# A helical minibinder against an archaeal acetyltransferase

A tyrosine in a loop, flanked by an arginine and an aspartate, was the landmark of this site: an aromatic ring among charges, with helices and strands nearby. It belonged to our target, the ribosomal protein S18-alanine N-acetyltransferase from Archaea. Every structure and binding outcome here came from prediction, and none from measurement.

The target sequence: MYLRYFSVDDLTQVYNLACQALSERYDPTLFMTISSSWPEGFIVVGSPSGIKAFILGVTTSPMSARILMFAVCPEMRGMGIGTILMGRFLEECRKKGIRVVSLEVRKSNNAAIRFYYKAGFQSVDVIRHYYNDGEDAYLMQMFL

The starting minibinder, 84 residues long: GVVLRAEDMSPETLDRVMRFMFERFLRYLKRWGMFPYIGKSEEEYFEIFRRSFERNPNLYLEIFVGFLEEHDREALEELLEIAR

Predicted structure:
């Protein structure tokens, strides 16, 4: 397995992985449009059998970024792939001059919340009715 | 399923299809609360979307049509009407 930046040839696999792993419906054109603004913030884990994980970030100011999506295929969860991918994303953030990284996570998603705490994020706010089903999100943030 | 190809459309029809796709992209962005956090205006995103679409219109069409077939048949019917 190897890390690399997203390319347009990855779109179908990344879209399918996002829908499978995140249990949300996404507009697939989001991947093309957002990635063009900061290519280094869109990192995939490739293998001979396809894309196994990805992280998609966007800059929100010259010194801030937001993780829009972070997905690992179910078969690869618990194998440390998420930690490696997050580490590479944070490295790209530092190269870009990013000082703060933020994300939203469902209040009910305890596994993801625990992962983000271990990665250095802390909950700093609650965003009410953030998700389509009405569930609140924790806003989590990490200083670099 | 349904297949739309850029080469089967006039430039004017393709432009209307692209704009239909962009308007729906914006709706999804706004629905997810992402728009205020992205740091770009709607106009800036339109130009990024348009340039990206024009580089690879058949990939955009394939993915978008597949999405509508699965999740929004009413929108698919609107798209097909525009593309005729």
């Amino acid at each position: 397995m190897y890390l690399r930046y997203f390319s347009v040839d990855d779109l179908t696999q990344v879209y399918n992985l996002a829908c499978q792993a995140l249990s949300e419906r996404y507009d697939p054109t989001l991947f093309m449009t957002i990635s063009s603004s900061w290519p280094e913030g869109f990192i995939v884990v490739g293998s001979p059998s396809g894309i196994k994980a990805f992280i998609l970030g966007v800059t929100t100011s010259p010194m801030s970024a937001r993780i829009l999506m972070f997905a690992v295929c179910p078969e690869m969860r618990g194998m440390g792939i998420g930690t490696i991918l997050m580490g590479r994303f944070l490295e790209e953030c530092r190269k870009k001059g990013i000082r703060v990284v933020s994300l939203e996570v469902r209040k009910s998603n305890n596994a993801a919340i625990r992962f983000y705490y271990k990665a250095g994020f802390q909950s700093v706010d609650v965003i009410r009715h953030y998700y389509n089903d009405g569930e609140d999100a924790y806003l989590m943030q990490m200083f670099l | 399923g349904v297949v739309l190809r850029a080469e089967d459309m006039s430039p004017e029809t393709l432009d209307r299809v692209m704009r239909f796709m962009f308007e729906r992209f914006l709706r999804y962005l706004k629905r997810w609360g992402m728009f205020p956090y992205i740091g770009k205006s709607e106009e800036e995103y339109f130009e990024i979307f348009r340039r990206s679409f024009e580089r690879n219109p058949n990939l955009y069409l394939e993915i978008f049509v597949g999405f509508l077939e699965e999740h929004d048949r009413e929108a698919l019917e609107e798209l097909l009407e525009i593309a005729r």

Let us get our bearings. That tyrosine was target Y26. From the binder's first helix, W32 lay against target Y26, L30 and M69, Y28 against target D27, and F25 against target L30 and T33. From its second helix, M34 and Y37 reached target R66. Its third helix covered target T33 and I34, and its fourth rested on target L11, P28 and their neighbours.

Each mutant was compared with the parent sequence, meaning the best design up to that point.

## Y37R

Predicted affinity following Y37R turned out about the same, so the parent sequence stayed. The tyrosine, in the binder's second helix, had leaned on target R66, whereas the arginine found no lasting partner. Binder W32 also lost its backbone hydrogen bond to target Y130. Apparently neither contact counted for much in this setting.

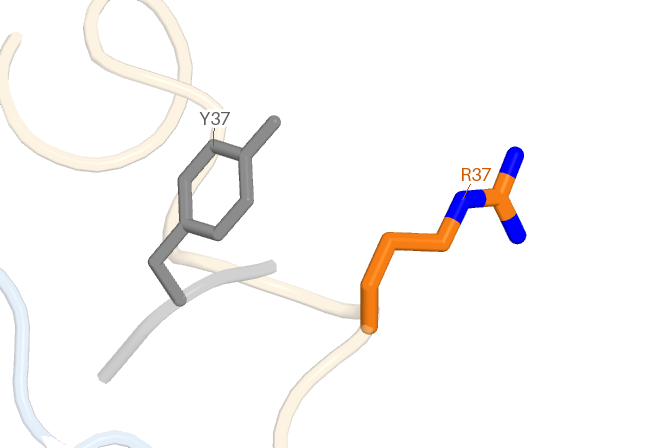
Y37R with the old binder laid onto the new pose, the old side chain gray and the new one orange, and no target residue (blue in close-ups) near enough to be drawn. Throughout, dashed lines are the polar contacts of just the one model drawn; the text follows the consensus of the predictions, so the two can differ.

## S52Y

The S52Y mutant had lower computed affinity than the parent sequence. The serine, in the third helix, had only grazed target M32, and with tyrosine the complex could not be modelled reliably. A small residue near a surface may be small for lack of room, so crowding was a plausible cause.

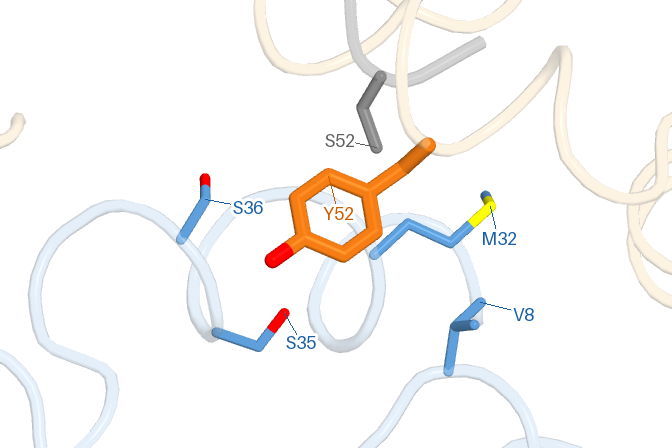
S52Y beside target V8, M32, S35 and S36.

## M34L

The predicted effect of M34L was weaker binding. This second-helix methionine had rested against target R66 and L68, and the mutant gave no dependable placement. Leucine is also hydrophobic, but it is shorter and branched, and perhaps could not follow the surface as a flexible methionine did.

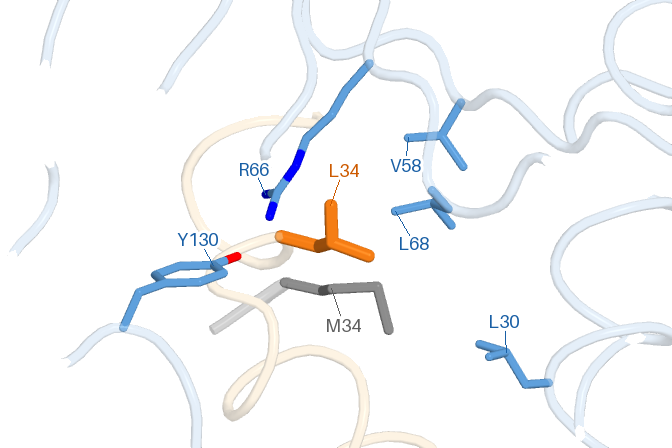
M34L among target L30, V58, R66, L68 and Y130.

## F25L/R31G/Y60W

Modelled affinity following F25L/R31G/Y60W came out lower. Binder F25 had covered target L30 and T33, R31 had brushed target Y130 and N132, and Y60, in the fourth helix, had sat on target T29 and M32. The mutant's position was uncertain. Glycine could have loosened the first helix, or tryptophan could have been too bulky, but the three changes could not be separated.

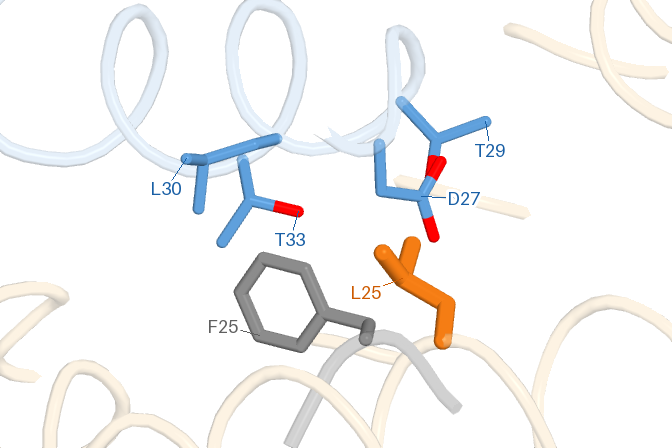
F25L with target D27, T29, L30 and T33.

## K40T/F67V

Against the parent sequence, K40T/F67V had lower predicted affinity. K40, in a binder loop, had no regular partner, while F67, in the fourth helix, had lain against target Y26 and P28. No trustworthy complex emerged. Aromatic rings suit tyrosine and proline surfaces, so the shorter valine was the natural suspect, although it was not tested alone.

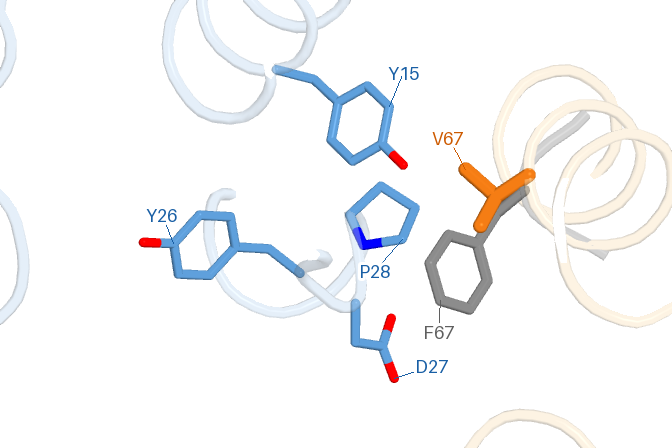
F67V laid onto the earlier design's pose, near target Y15, Y26, D27 and P28.

## F25L/Y28N/I63A

The expected effect of F25L/Y28N/I63A was much stronger binding, and this mutant became the parent sequence. All three side chains shrank. Binder L25 kept target L30 and exchanged T33 for D27. N28 only skimmed target D27, where the tyrosine had pressed against it. In the fourth helix, A63 kept target P28 and let go of L11.

The neighbours shifted too. Binder W32 left target L30 and M69, and the backbone hydrogen bond to target Y130 passed from binder W32 to G33. Removing bulk may have let the helices settle more comfortably, but the credit belonged to the set.

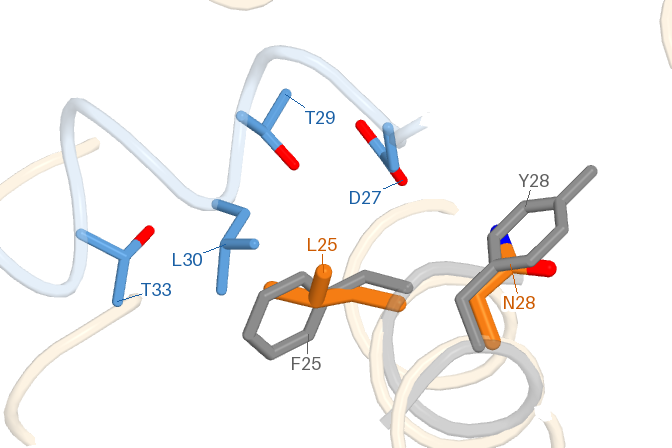
F25L and Y28N facing target D27, T29, L30 and T33.

## I48Y/L59Y

Computed affinity following I48Y/L59Y turned out far lower. I48, in the third helix, had fitted against target T33 and S37, and L59, in the fourth, against target V8 and M32. The mutant could not be placed with confidence. Both positions faced target helices, where a long ring with a polar tip may not have fitted.

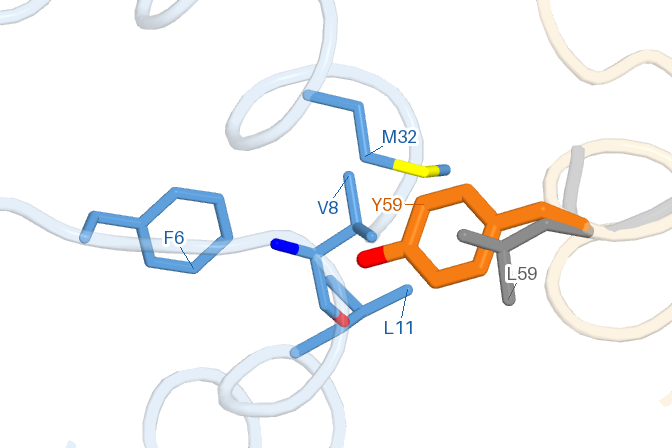
L59Y laid onto the earlier design's pose, with target F6, V8, L11 and M32.

## W32Y/I48L/A63M

The W32Y/I48L/A63M mutant fell below the parent sequence in predicted affinity. Binder W32 had contacted target Y26 and D27, while Y32 moved to target E24 and N132 and hydrogen-bonded to the backbone of R25. Binder L48 kept target T33 and S37, and M63 spread beyond target P28 to L11, T29 and M32.

Notice that the added contacts did not explain the outcome. Renewed bulk at position 63 might have disturbed the fit, though no mutant isolated it.

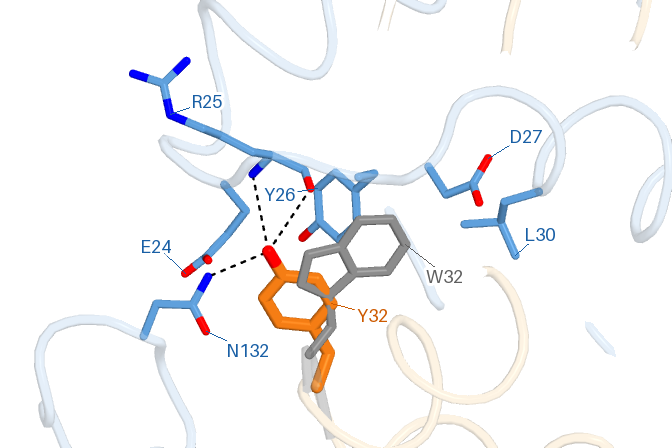
W32Y among target E24, R25, Y26, D27, L30 and N132.

## Y37R with F25L/Y28N/I63A in place

The predicted effect of Y37R here was far stronger binding, and the change joined the parent sequence. The tyrosine had rested on target R66 and Y130. The arginine kept both, reached target L68, and formed a salt bridge with target E104. It also hydrogen-bonded to the backbone of target I67 and L68, while its own backbone bonded to R66. Elsewhere, binder L29 met target L30, M34 met target M69, and K40 bonded to the backbone of target T59.

Arginine suited these strands, with a long stem for packing and a charged tip able to engage a carboxylate and backbone carbonyls. Yet the same change had made little difference in the starting design. The three intervening changes presumably positioned the binder so that the arginine could reach its partners.

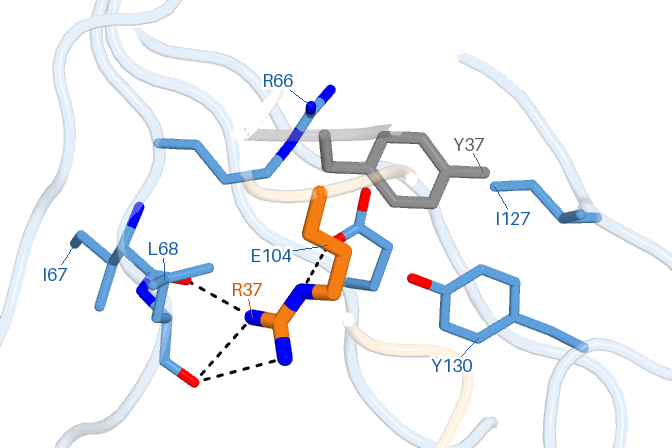
Y37R with target R66, I67, L68, E104, I127 and Y130.

## M21L

Predicted affinity following M21L was far lower. The methionine, in the first helix, had only just reached target T29, and leucine made no persistent contact. Binder R37 gained a hydrogen bond to target Y130 but lost the one to the I67 backbone, while M34 left target M69 and H71 stopped packing against target R25. So faint a direct contact hardly explained so large a drop, and altered packing within the binder was one possibility.

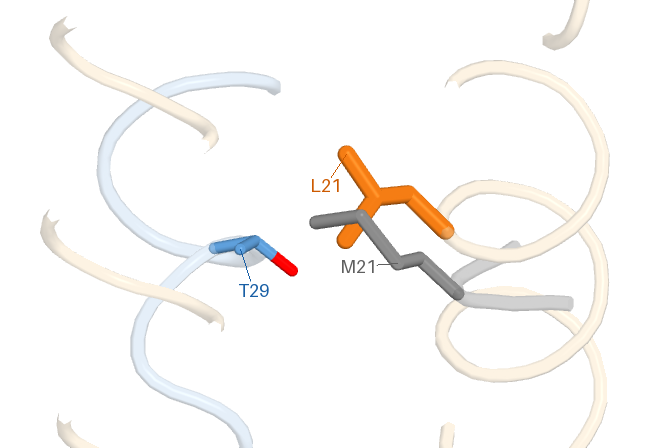
M21L beside target T29.

## L29A/R37P/R55P

The L29A/R37P/R55P mutant had far lower modelled affinity than the parent sequence. Binder L29 had covered target L30, R37 had held the network around target E104, and R55 had brushed target S36. No reliable arrangement was found. Proline could not replace the arginine's bonds, and prolines in the second and third helices may also have distorted the fold.

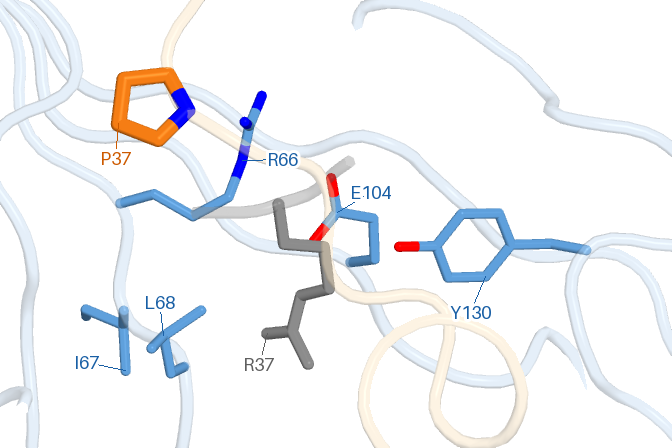
R37P laid onto the earlier design's pose, with target R66, I67, L68, E104 and Y130.

## F49T

The expected effect of F49T was much weaker binding. The phenylalanine, in the third helix, had pressed on target T33, which threonine scarcely reached. Binder M34 slid from target M69 to L68, and R37 lost its packing against target E104 and its bond to the I67 backbone. This single change suggested that the large ring also helped hold the second helix in position.

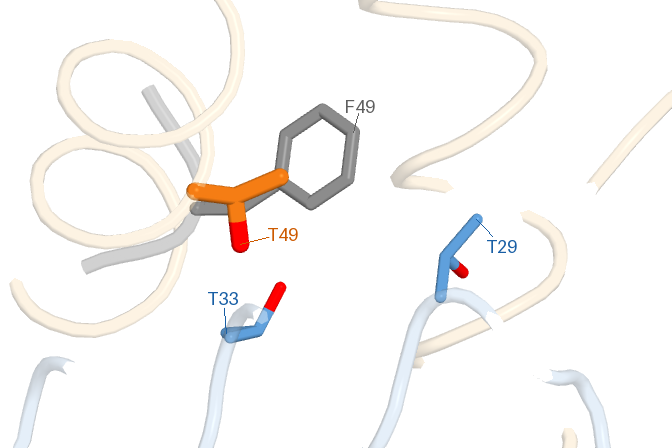
F49T next to target T29 and T33.

## L25E/R37W/I38V

Computed affinity following L25E/R37W/I38V came out far lower. Binder E25 kept target L30, left D27, and hydrogen-bonded to T29 and T33, while binder R24 gained a salt bridge to target D27. In the second helix, however, W37 lost the arginine's network and merely skimmed target V58, T59 and T60. V38 gave up target I34 and L68 for glancing contact with T59 and T60. The new polar bonds apparently could not make up for a disengaged second helix.

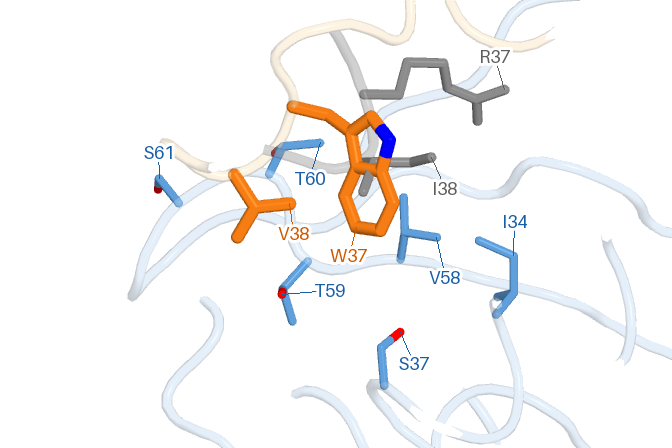
R37W and I38V, with the old binder laid onto the new pose, near target I34, S37, V58, T59, T60 and S61.

## K30E/I48V/H71Y

Compared with the parent sequence, K30E/I48V/H71Y had far lower predicted affinity. Binder position 30 had no stable partner with either charge. The shorter V48 loosened its hold on target T33 and S37, and Y71, in the fourth helix, stayed against target R25 but lacked the histidine's hydrogen bond to target Y15. Binder R37 also lost its bonds to target R66 and I67, and M34 left target M69. Several modest losses may have added up.

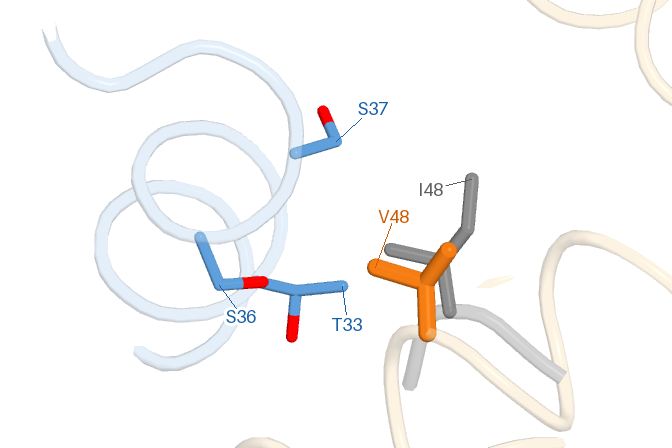
I48V facing target T33, S36 and S37.

## R37D

The predicted effect of R37D was far weaker binding. Aspartate kept none of the arginine's contacts and only grazed target T60. Binder K40 lost its bond to target T59, and M34 moved from target M69 to L68, although the G33 backbone gained a bond to target R66. Here position 37 was tested alone. A short, negative side chain could not donate the same hydrogen bonds, and was probably repelled by target E104.

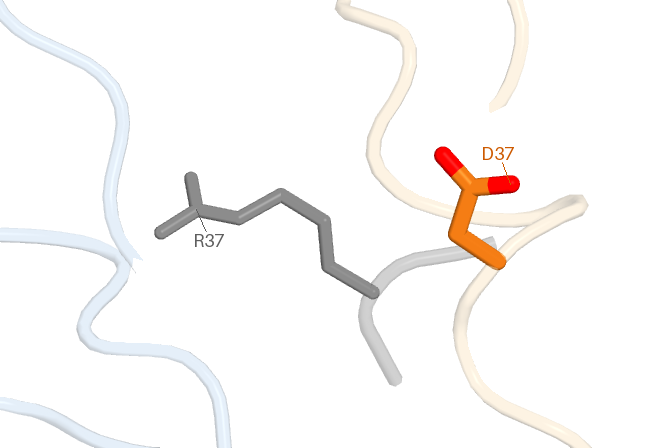
R37D with the old binder laid onto the new pose and no target residue close enough to be drawn.

## W32Y/P36D/Y45D

Modelled affinity following W32Y/P36D/Y45D turned out far lower. Binder Y32 sat more firmly than tryptophan on target E24, R25 and N132, and both it and N28 gained bonds to the backbone of that R25 loop. But D36 lost the proline's light touch on target R66, and D45, in the third helix, lost the tyrosine's packing on target T33 and I34. Binder R37 no longer bonded to the backbone of target I67 and L68. The new carboxylates may have unsettled the arginine or been ill suited to the nonpolar surface near target I34.

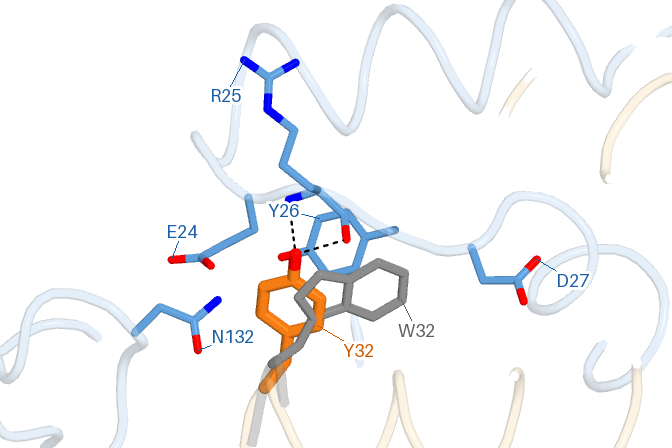
W32Y with target E24, R25, Y26, D27 and N132.

## P36R/Y45L

The P36R/Y45L mutant had higher predicted affinity than the parent sequence and took its place. Binder R36 brushed target R66, as proline had, and also Y130. L45 touched target T33 and I34 more lightly than tyrosine had. Further away, binder N28 gained packing on target Y26 and bonds to the backbone of R25 and D27, while F64 left target T29.

The changed residues' own contacts did not explain the gain. Replacing proline may have relaxed the second helix, with leucine keeping position 45 nonpolar, but neither was tested alone.

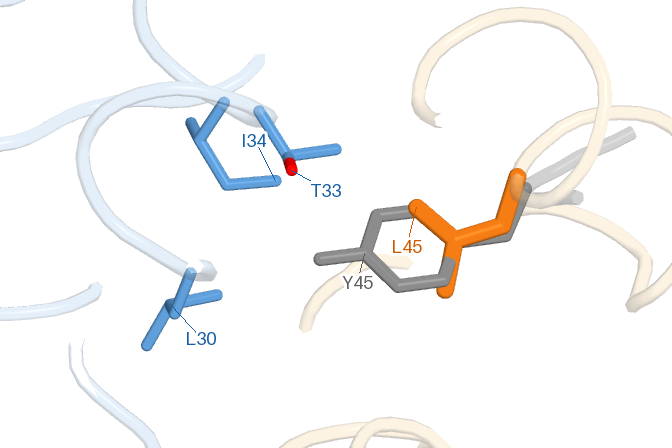
Y45L beside target L30, T33 and I34.

## W32H

W32H was expected to leave binding about as strong as before, and the parent sequence kept its tryptophan. That residue had lain against target E24, R25 and Y26 and bonded to the R25 backbone. Histidine kept all but the packing on R25, and added a hydrogen bond to target N132 as binder R31 lost its backbone bond there. It looked like an even trade on a polar surface that could accept either ring.

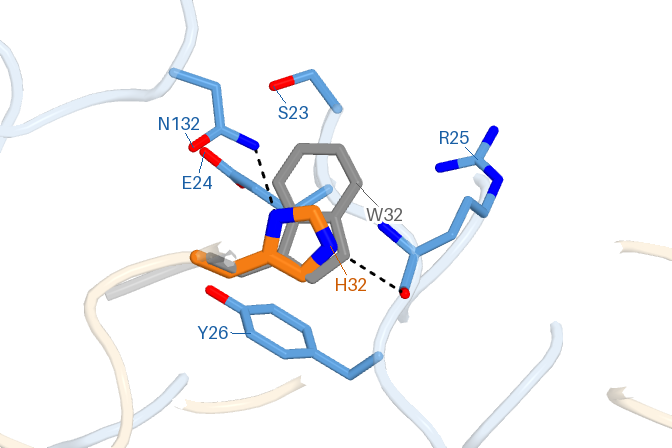
W32H among target S23, E24, R25, Y26 and N132.

## R36L/I38E/F67D

Computed affinity following R36L/I38E/F67D was far lower. Binder R36 had made only light contact, but I38 had nestled against target I34 and L68, and F67 had spanned target R25 through P28. The mutant yielded no convincing complex. Putting negative charge against a hydrophobic patch, and again beside target D27, was probably costly, though the share of each change was unknown.

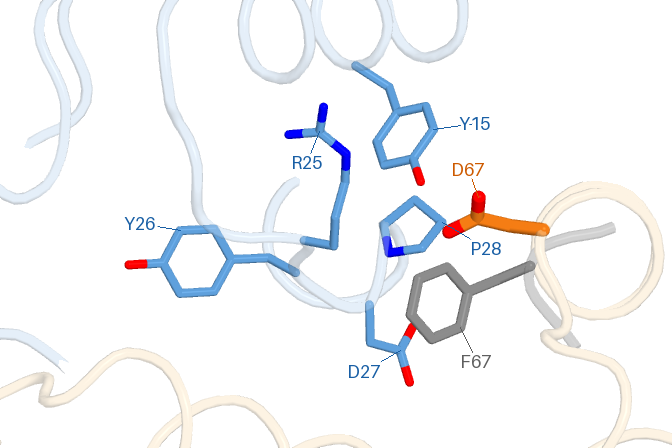
F67D laid onto the earlier design's pose, with target Y15, R25, Y26, D27 and P28.

## F25L/Y28N/P36R/Y37R/Y45L/I63A

The best design overall carried these six changes. It was predicted to bind far more strongly than the start, with a confidently modelled interface.

Its sequence: GVVLRAEDMSPETLDRVMRFMFERLLRNLKRWGMFRRIGKSEEELFEIFRRSFERNPNLYLEAFVGFLEEHDREALEELLEIAR

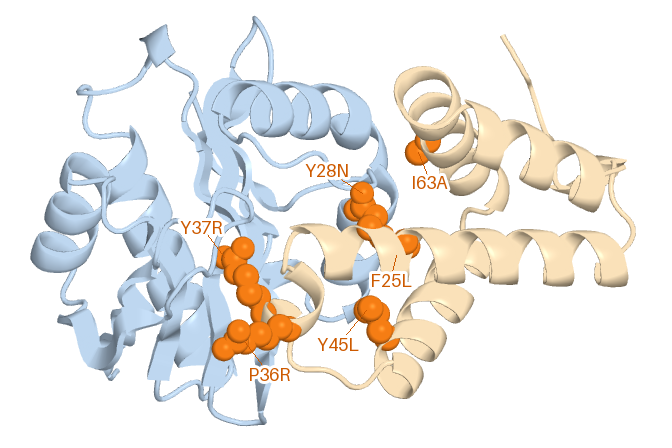
The whole final complex, with the target pale blue, the binder pale orange, and the side chains that differ from the start as orange spheres.

So what did this target want from a binder? Most clearly, the predictions favored arginine at binder position 37, paired with target E104 and bonded to the neighbouring backbone. That advantage appeared only once the smaller L25, N28 and A63 were in place. They also favored a large ring at 49 against target T33, and methionine over leucine at 21 and 34.

Around these, the favored design placed aliphatic side chains at 38, 48 and 59, tyrosine at 60 against a target helix, and phenylalanine at 67 across the loop bearing target Y26, with histidine at 71 nearby. The evidence for those positions came from combined changes and was less direct. Binder N28 bonded to that loop's backbone, and position 32 accepted tryptophan or histidine.

The predictions argued against aspartate at 37, threonine at 49 and tyrosine at 52. They also disfavored combinations that put prolines into helices, tyrosines at 48 and 59, or acids in place of hydrophobic contacts. Extra contacts elsewhere did not rescue any mutant that weakened the arginine's network.